Engineer: The target is the phosphohistidine phosphatase SixA, from an unclassified Planctomycetota bacterium: MKVYLVRHGDAVSSGVDPQRPLSEQGRADIRKIASFIKPLEISVEHIWHSGKARAAQTAEIIAGAVDVERNCSARDGLGPNDDATSIADELDAYDTDLMIVGHLPFLWNLTSLLVASKETADVVAFDAGAIACLNHRDHGPWQINWMITPELLS

The starting nanobody, numbered sequentially along its chain, is: QVQLQESGGGLVQAGGSLRLSCAASGRDSDVVIEGWFRQAPGKEREFVATVNVSSGSTVYADFVKGRFTLSRDNAKNMVYLQMNSLKPEDTAVYYCGALGPVKHGPFPILKAYWGQGTQVTVSS

Here is the predicted structure of the unmutated complex.
């Protein structure tokens, strides 16, 4: 099974808007990523996001570029500073493909738990709008299949 | 490194046809996606027609399905786009593009590789 870990696009500062929605650049970056992943024919059961505006807006744009079997929805436990252990344990037992739109350091910690017990985030650079595809084979360790960032698609 | 070169662009009247060609060279055996993209003035680059190299599946953008046909000559490493029933809205720079890994890294970081682009202009 595969999980796609997405860092939300660039967001305005809280001084500009307390809810921190995507900036115009953030929306452009996510639309660019979406246009490149659409040909990959990605299919997921769910898109989960943190419920924060920047994550929800990122998830909404990407949902137009992938096949979502069930829904795109907010989940508790995906906030920037939430403990990733519970989600990592759930993913280890999950049997269908998923996408998670989240934040740093949470995605850093989640990736480290899945790929290696305590590996540092130096292995994965999550720029704003980046997508990492992780593969879980039959009770084995997770592996990074690929990663895309908006900068590398220019 | 993948190198891509387009040809076949030009000026055509609405309802006309063009055939775009893309020659690929270099280390393109690692390519995941290859095909055609376009960019109109003031818009973002968008995919038009691509092939998933591992599955062999061809995917078309919704706006071009039925009018455009992507084909490959595997022996010559060529990708073609037959464009029929052209509309003024199809006016754009058309790019041959490929999505493939960067050369040296601990895991596959995917990068877009582009040709120079070829202008397609459809007059009414």
């Amino acid at each position: 099974m595969k999980v796609y870990l997405v860092r939300h696009g660039d967001a305005v500062s809280s001084g500009v808007d307390p809810q921190r929605p995507l900036s115009e650049q953030g929306r452009a970056d996510i639309r660019k990523i979406a246009s490149f992943i659409k040909p990959l024919e990605i299919s997921v059961e769910h898109i989960w996001h943190s419920g924060k505006a920047r994550a929800a807006q990122t998830a909404e744009i990407i949902a137009g570029a992938v096949d979502v079997e069930r829904n795109c929805s907010a989940r508790d436990g995906l906030g920037p500073n939430d403990d990733a252990t519970s989600i990592a344990d759930e993913l280890d037992a999950y049997d269908t493909d998923l996408m998670i739109v989240g934040h740093l350091p949470f995605l850093w910690n989640l990736t480290s738990l899945l790929v290696a017990s305590k590996e540092t985030a130096d292995v994965v650079a999550f720029d704003a709008g980046a997508i990492a595809c992780l593969n879980h084979r039959d009770h084995g360790p997770w592996q990074i299949n690929w990663m895309i960032t908006p900068e590398l698609l220019s | 490194q993948v190198q891509l070169q387009e040809s076949g662009g030009g000026l055509v009247q609405a309802g006309g046809s063009l055939r775009l060609s893309c020659a690929a060279s270099g280390r393109d055996s690692d390519v995941v996606i290859e095909g055609w993209f376009r960019q109109a003035p003031g818009k973002e680059r968008e995919f038009v027609a691509t092939v998933n190299v591992s599955s062999g599946s061809t995917v078309y953008a919704d706006f071009v399905k039925g009018r455009f046909t992507l084909s490959r000559d595997n022996a010559k490493n060529m990708v073609y786009l037959q464009m029929n029933s052209l509309k003024p809205e199809d006016t754009a720079v058309y790019y041959c593009g490929a999505l493939g890994p960067v050369k040296h890294g601990p895991f596959p970081i995917l990068k877009a590789y582009w040709g120079q682009g070829t202008q397609v202009t459809v007059s009414s």

Analyst: All structures and binding effects here are computed estimates that experiments would have to confirm.

Engineer: L99 in the binder's CDR3 rests against the target's I148. Is the binder improved by L99->K?

Analyst: It appears not; predicted binding worsens sharply. No reliable bound structure emerges, probably because lysine brings a charge into a hydrophobic patch.

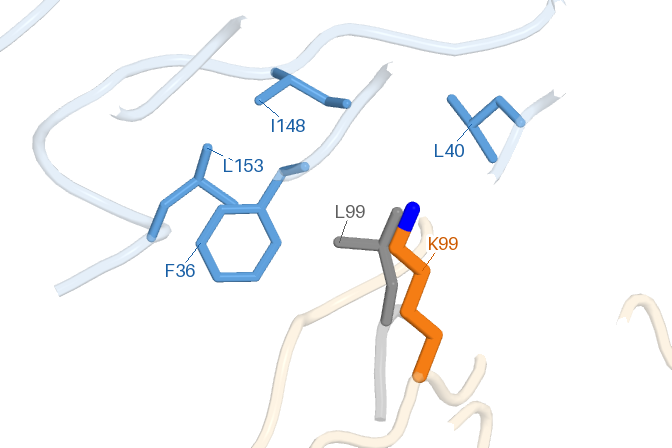
L99->K, overlaid on the earlier pose near F36, L40, I148 and L153, with the old side chain gray, the new one orange and target residues blue. Dashes in these pictures mark polar contacts in a single prediction; the text goes by what most predictions agree on, which may be fewer bonds.

Engineer: N52 in CDR2 grazes the target's P39, L40 and E41. A112 in CDR3 touches its F36 and L153 and makes a backbone hydrogen bond with L152. Is N52->H/A112->V bad news for binding?

Analyst: Yes, very bad news in the prediction. H52 finds no stable contact, and V112 keeps only F36. Branched valine may hold the backbone away from the target, though either mutation could be responsible.

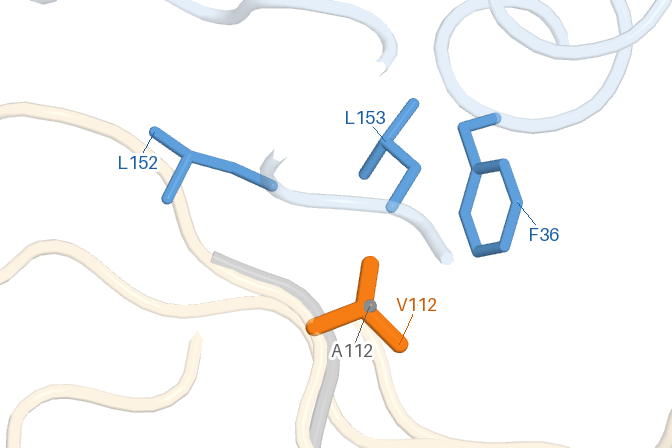
A112->V beside the target's F36, L152 and L153.

Engineer: V31 in CDR1 has no lasting target contact, while F107 in CDR3 lies against the target's V123, I144 and M147. Does V31->I/F107->L weaken or strengthen the grip?

Analyst: It strengthens the predicted grip and becomes the running best. I31 still has no partner, and L107 meets the target's V123 and V124. Leucine may fit more easily than a rigid ring, but the two effects aren't separated.

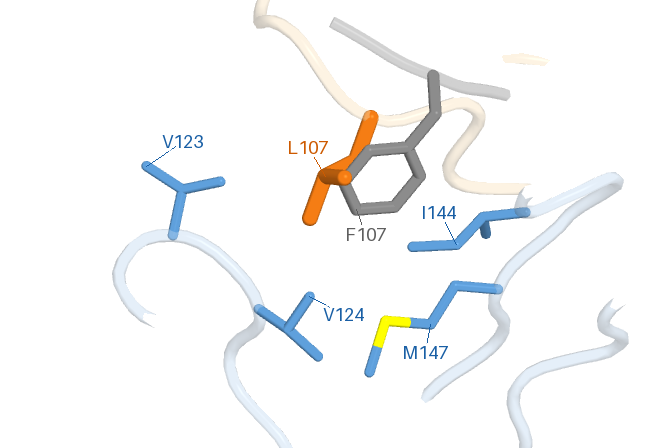
F107->L among the target's V123, V124, I144 and M147.

Engineer: In CDR3, H104 makes no consistent contact, and I109 just brushes the target's M147 and L152. Does H104->L/I109->V improve the binder?

Analyst: It appears so; predicted binding improves, and both mutations carry forward. L104 has no regular partner, but V109 packs against M147 and L152, and the binder's L107 reaches the target's I144. Perhaps the smaller valine lets the loop settle closer, though L104 could contribute.

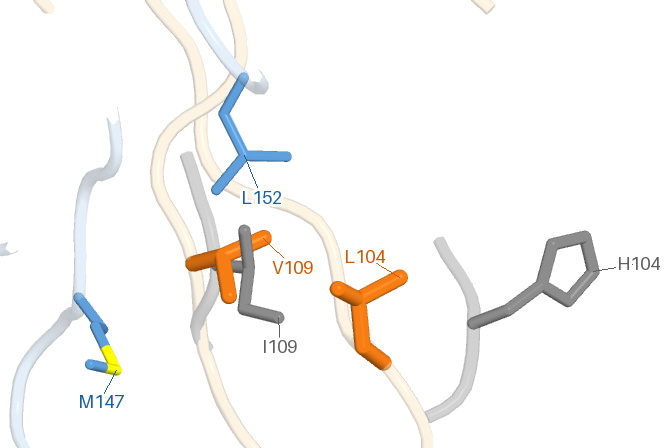
I109->V and H104->L, with the target's M147 and L152.

Engineer: S55 in CDR2 hydrogen-bonds to the target's E41. P108 in CDR3 covers its strand residues I144, N145 and W146, and bonds backbone to backbone with M147. Is S55->A/P108->K bad news?

Analyst: Yes, binding is predicted to fall. Alanine lacks the hydroxyl that bonded to E41, and K108 retains only W146 and the backbone bond. Either loss could matter, as could giving up proline's rigidity.

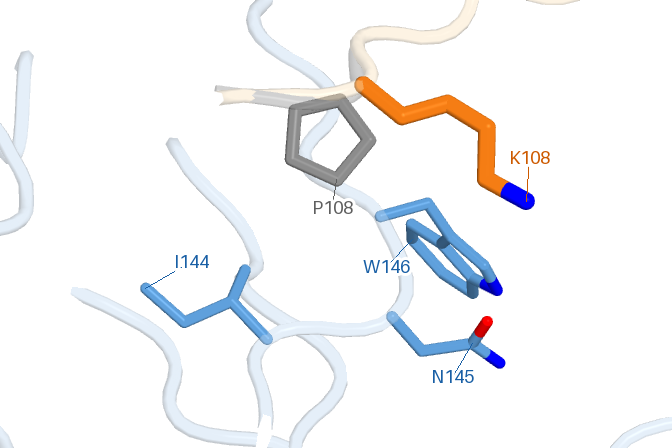
P108->K beside the target's I144, N145 and W146.

Engineer: L110 in CDR3 sits on the target's W146 and I148, with another backbone bond to M147. Does L110->F weaken or strengthen the hold?

Analyst: Neither; the modelled hold is essentially unchanged, so the running best keeps leucine. F110 preserves those contacts and adds the target's L40, suggesting that either hydrophobic side chain serves.

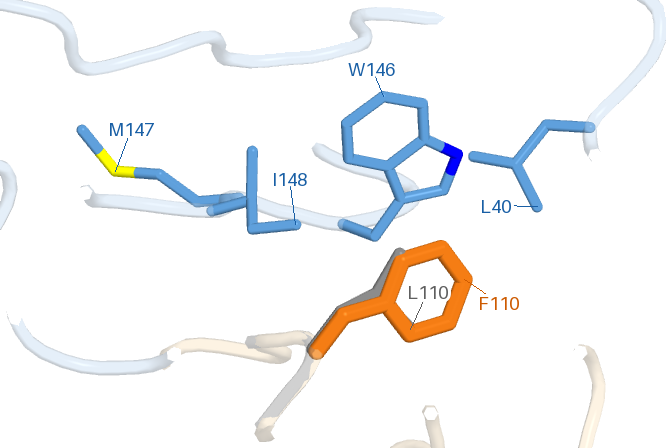
L110->F with the target's L40, W146, M147 and I148.

Engineer: The binder's L107 touches the target's I144, and P108 lies along that same strand. Is L107->W/P108->W an improvement?

Analyst: It appears not; computed binding is far worse. W107 touches the target's V123 and I144 and hydrogen-bonds to V123's backbone, but W108 keeps only the M147 backbone bond. The binder's P106 also loses V123. Two bulky rings probably disturb the loop's fit.

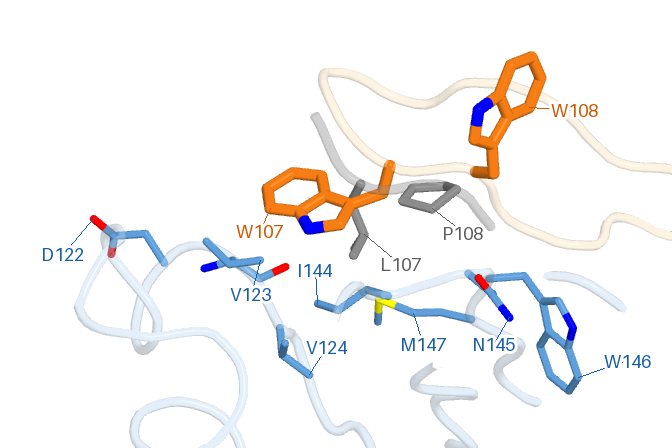
L107->W and P108->W near the target's V123 and I144 through M147.

Engineer: T50 in CDR2 contacts the target's P39, and L99 still contacts its I148. Is T50->I/L99->H bad news?

Analyst: Yes, the predictions put it far behind the running best, with no dependable docking. Polar histidine may suit leucine's site poorly, although isoleucine could also crowd P39.

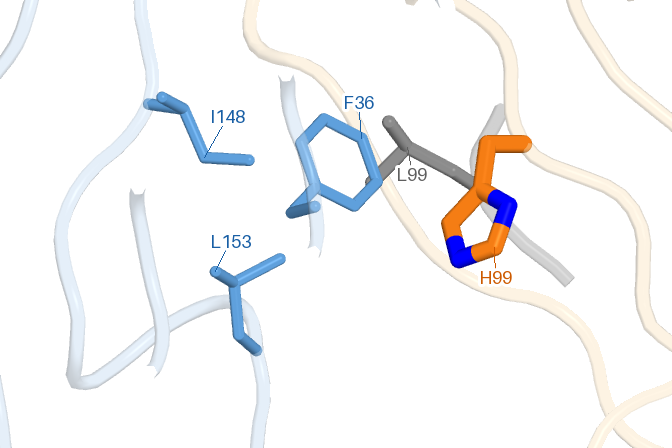
L99->H near the target's F36, I148 and L153.

Engineer: I33 in CDR1 leans on the target's helix at P39 and L40. Does changing it along with L99, the neighbor of the target's I148, as I33->W/L99->R weaken or strengthen the grip?

Analyst: It greatly weakens the expected grip, leaving the binder's placement uncertain. Arginine plausibly repeats lysine's charge problem, which obscures any effect of tryptophan's bulk.

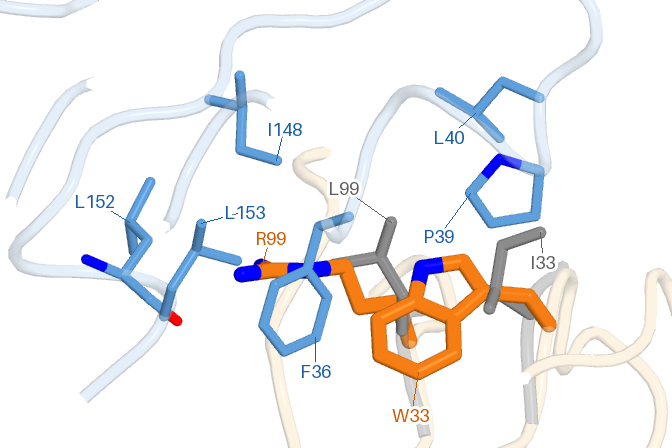
L99->R and I33->W, overlaid on the earlier pose near the target's F36, P39, L40 and I148.

Engineer: The binder's L107 contacts the target's I144, and L110 contacts W146, I148 and the M147 backbone. Is the binder improved by L107->Y/L110->G?

Analyst: It appears not; predicted binding drops steeply, and no convincing complex forms. Glycine likely leaves a hydrophobic gap and loosens the paired backbone. Tyrosine's share is unknown.

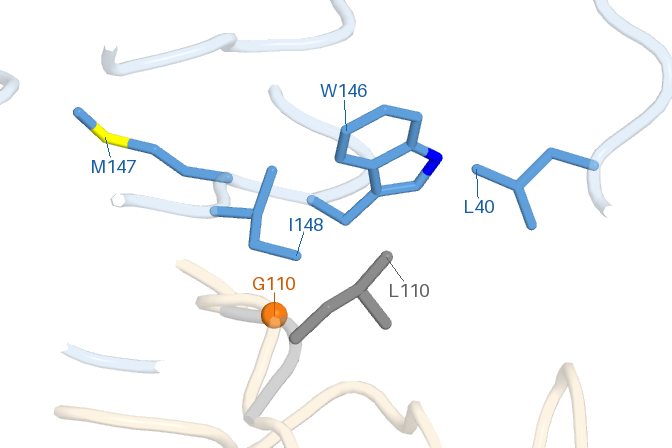
L110->G beside the target's L40, W146, M147 and I148.

Engineer: P106 in CDR3 meets a target helix at E119, T120 and V123, while V109 meets M147 and L152. Is P106->G/V109->T bad news?

Analyst: Yes, it's predicted to bind less well. G106 lets go of the helix, and the binder's L107 loses I144, although L104 gains the target's L152. T109 keeps valine's partners, but its hydroxyl may suit them poorly. The cost can't be assigned to one mutation.

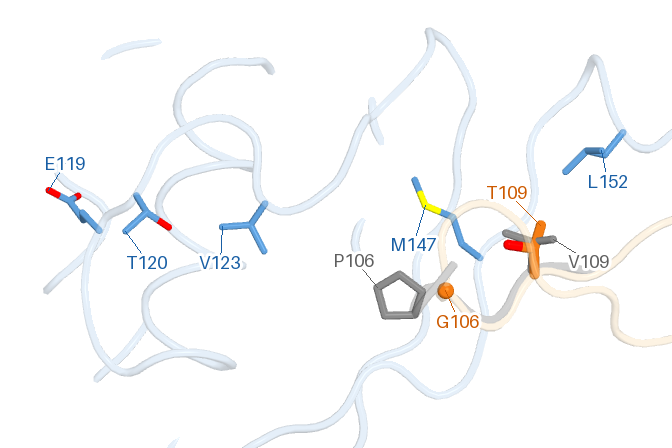
V109->T and P106->G with the target's E119, T120, V123, M147 and L152.

Engineer: G100 in CDR3 has no persistent contact, and L110 still rests on the target's W146 and I148 while bonding to M147. Does G100->A/L110->F weaken or strengthen binding?

Analyst: It strengthens predicted binding and becomes the running best. F110 keeps those contacts, A100 makes no steady ones, and the binder's S57 loses a hydrogen bond to the target's E41. Since L110->F alone is neutral, alanine seems to make the difference, at least alongside F110, perhaps by stiffening the loop.

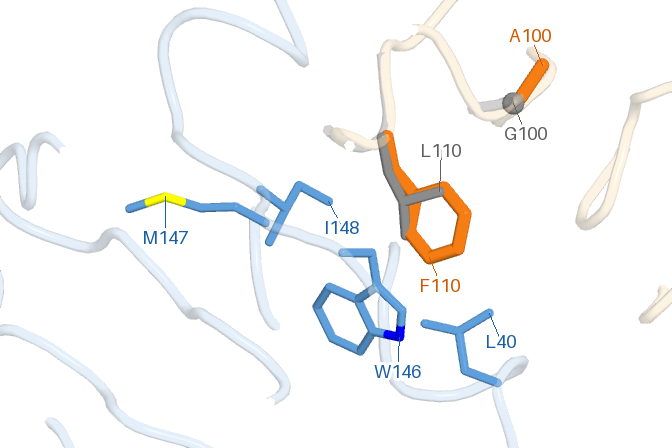
L110->F and G100->A, with the target's L40, W146, M147 and I148.

Engineer: The binder's I33 touches the target's P39 and L40, and P106 touches E119, T120 and V123. Does I33->V/P106->G improve things?

Analyst: It appears not; predicted binding hardly changes, and the running best stands. V33 keeps both partners. G106 again loses the helix, while the binder's L107 shifts from I144 to V123. Proline may be dispensable here, or valine may offset its loss.

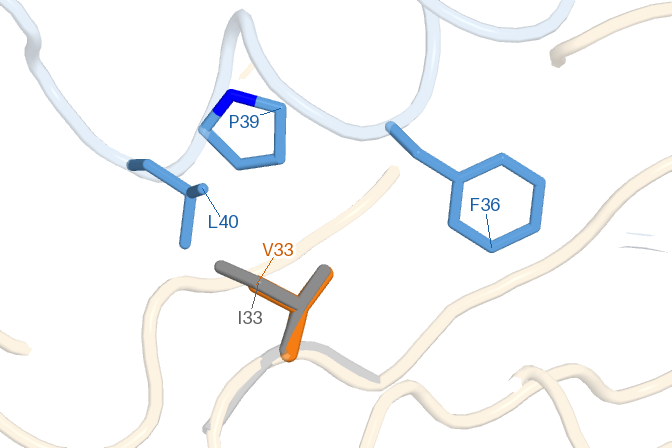
I33->V beside the target's F36, P39 and L40.

Engineer: The binder's T50 lies on the target's P39, and L99 now touches both F36 and I148. Is T50->N/L99->N bad news?

Analyst: Yes, the predicted loss is large, and no trustworthy arrangement emerges. It fits a dislike of polar side chains at binder position 99, though N50 may contribute.

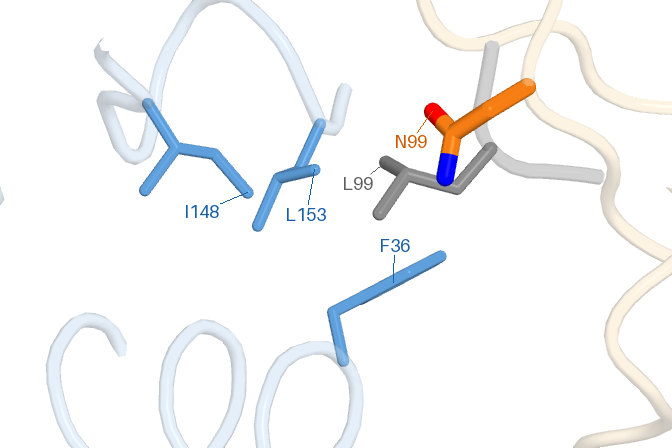
L99->N, overlaid on the earlier pose near the target's F36, I148 and L153.

Engineer: In the running best, N52 hydrogen-bonds to the target's E41 and the backbone of P39. Does N52->A weaken or strengthen the grip?

Analyst: It weakens the computed grip. A52 only skims P39, and the binder's S55 loses its bond to E41 as well. Asparagine's amide appears to anchor a small polar network.

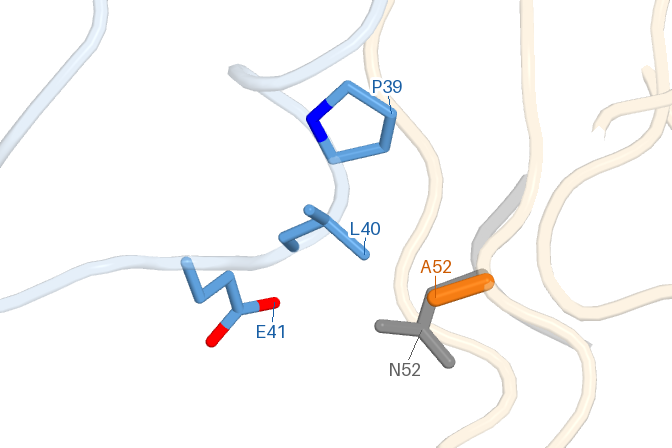
N52->A beside the target's P39, L40 and E41.

Engineer: The binder's T50 contacts the target's P39, and F110 contacts W146, I148 and the M147 backbone. Is T50->I/F110->D an improvement?

Analyst: It appears not; modelled binding is much worse, with no well-defined complex. Burying aspartate's charge among hydrophobic residues is a likely cause, but I50 is never assessed alone.

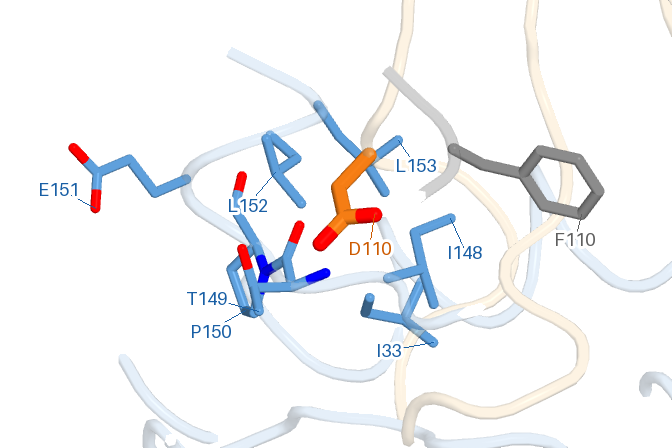
F110->D, overlaid on the earlier pose near the target's I33 and I148 through L153.

Engineer: The binder's A112 nestles against the target's F36 and L153, bonding to the backbone of L152. Is A112->F bad news?

Analyst: Yes, predicted binding suffers badly, and the binder finds no credible position. Together with the earlier valine mutant, this suggests room for only a small side chain.

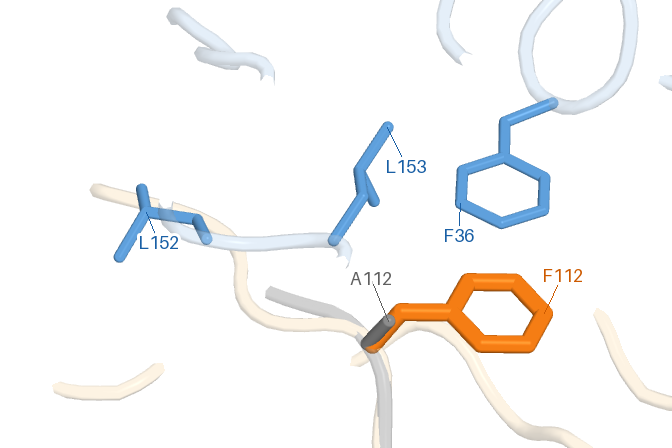
A112->F against the target's F36, L152 and L153.

Engineer: The binder's I33 still sits on the target's P39 and L40. Does I33->T weaken or strengthen the hold?

Analyst: It strengthens the predicted hold, and the mutation is kept. T33 touches only P39, and the binder's framework W114 loses a hydrogen bond to the target's L153 backbone, so the contacts don't explain the gain.

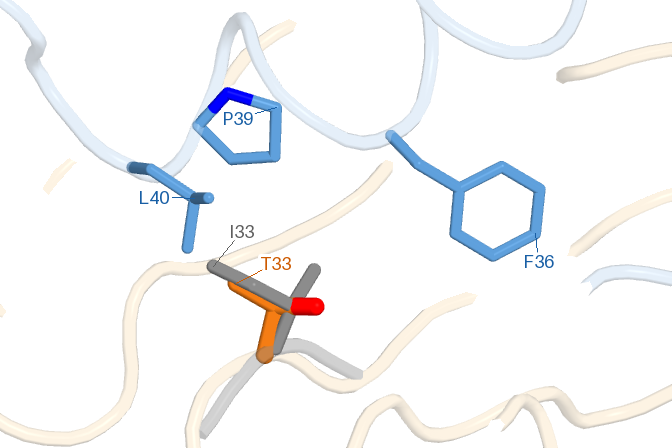
I33->T beside the target's F36, P39 and L40.

Engineer: Which design comes out best overall?

Analyst: That last mutant, which carries V31->I/I33->T/G100->A/H104->L/F107->L/I109->V/L110->F. It has a confidently modelled interface and is predicted to bind far better than the start: QVQLQESGGGLVQAGGSLRLSCAASGRDSDIVTEGWFRQAPGKEREFVATVNVSSGSTVYADFVKGRFTLSRDNAKNMVYLQMNSLKPEDTAVYYCGALAPVKLGPLPVFKAYWGQGTQVTVSS

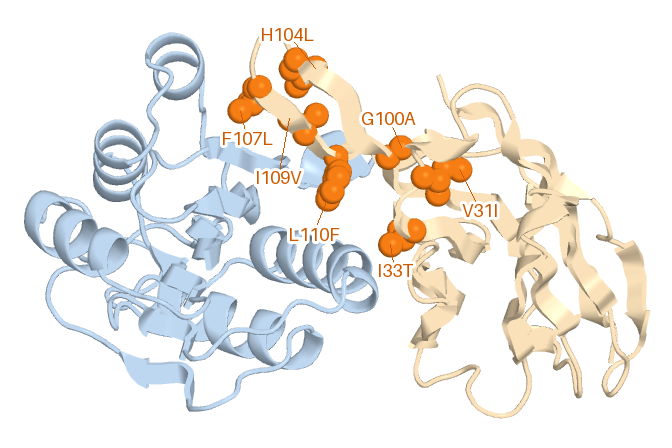
The final complex, with the target pale blue, the binder pale orange and side chains that differ from the start as orange spheres.

Engineer: What does this target want from a binder?

Analyst: The predictions favor a hydrophobic CDR3 along the target's I144 to I148 strand, with backbone bonds from binder positions 108 and 110 to M147, and from 112 to L152. On the binder, they favor leucine at 99, leucine or phenylalanine at 110, and a small alanine at 112. L107, P108 and V109 also fit, as does A100 beside F110, though their evidence comes from paired mutations.

Around the target's P39 and E41, the predictions favor threonine at binder position 33 and hydrogen bonds from N52, supported by S55. The binder's T50 also rests on P39, while its framework F37 and W114 cover the target's F36.

They argue against charged or polar residues at binder position 99, glycine or aspartate at 110, paired tryptophans at 107 and 108, extra bulk at 112, and removing the amide at 52.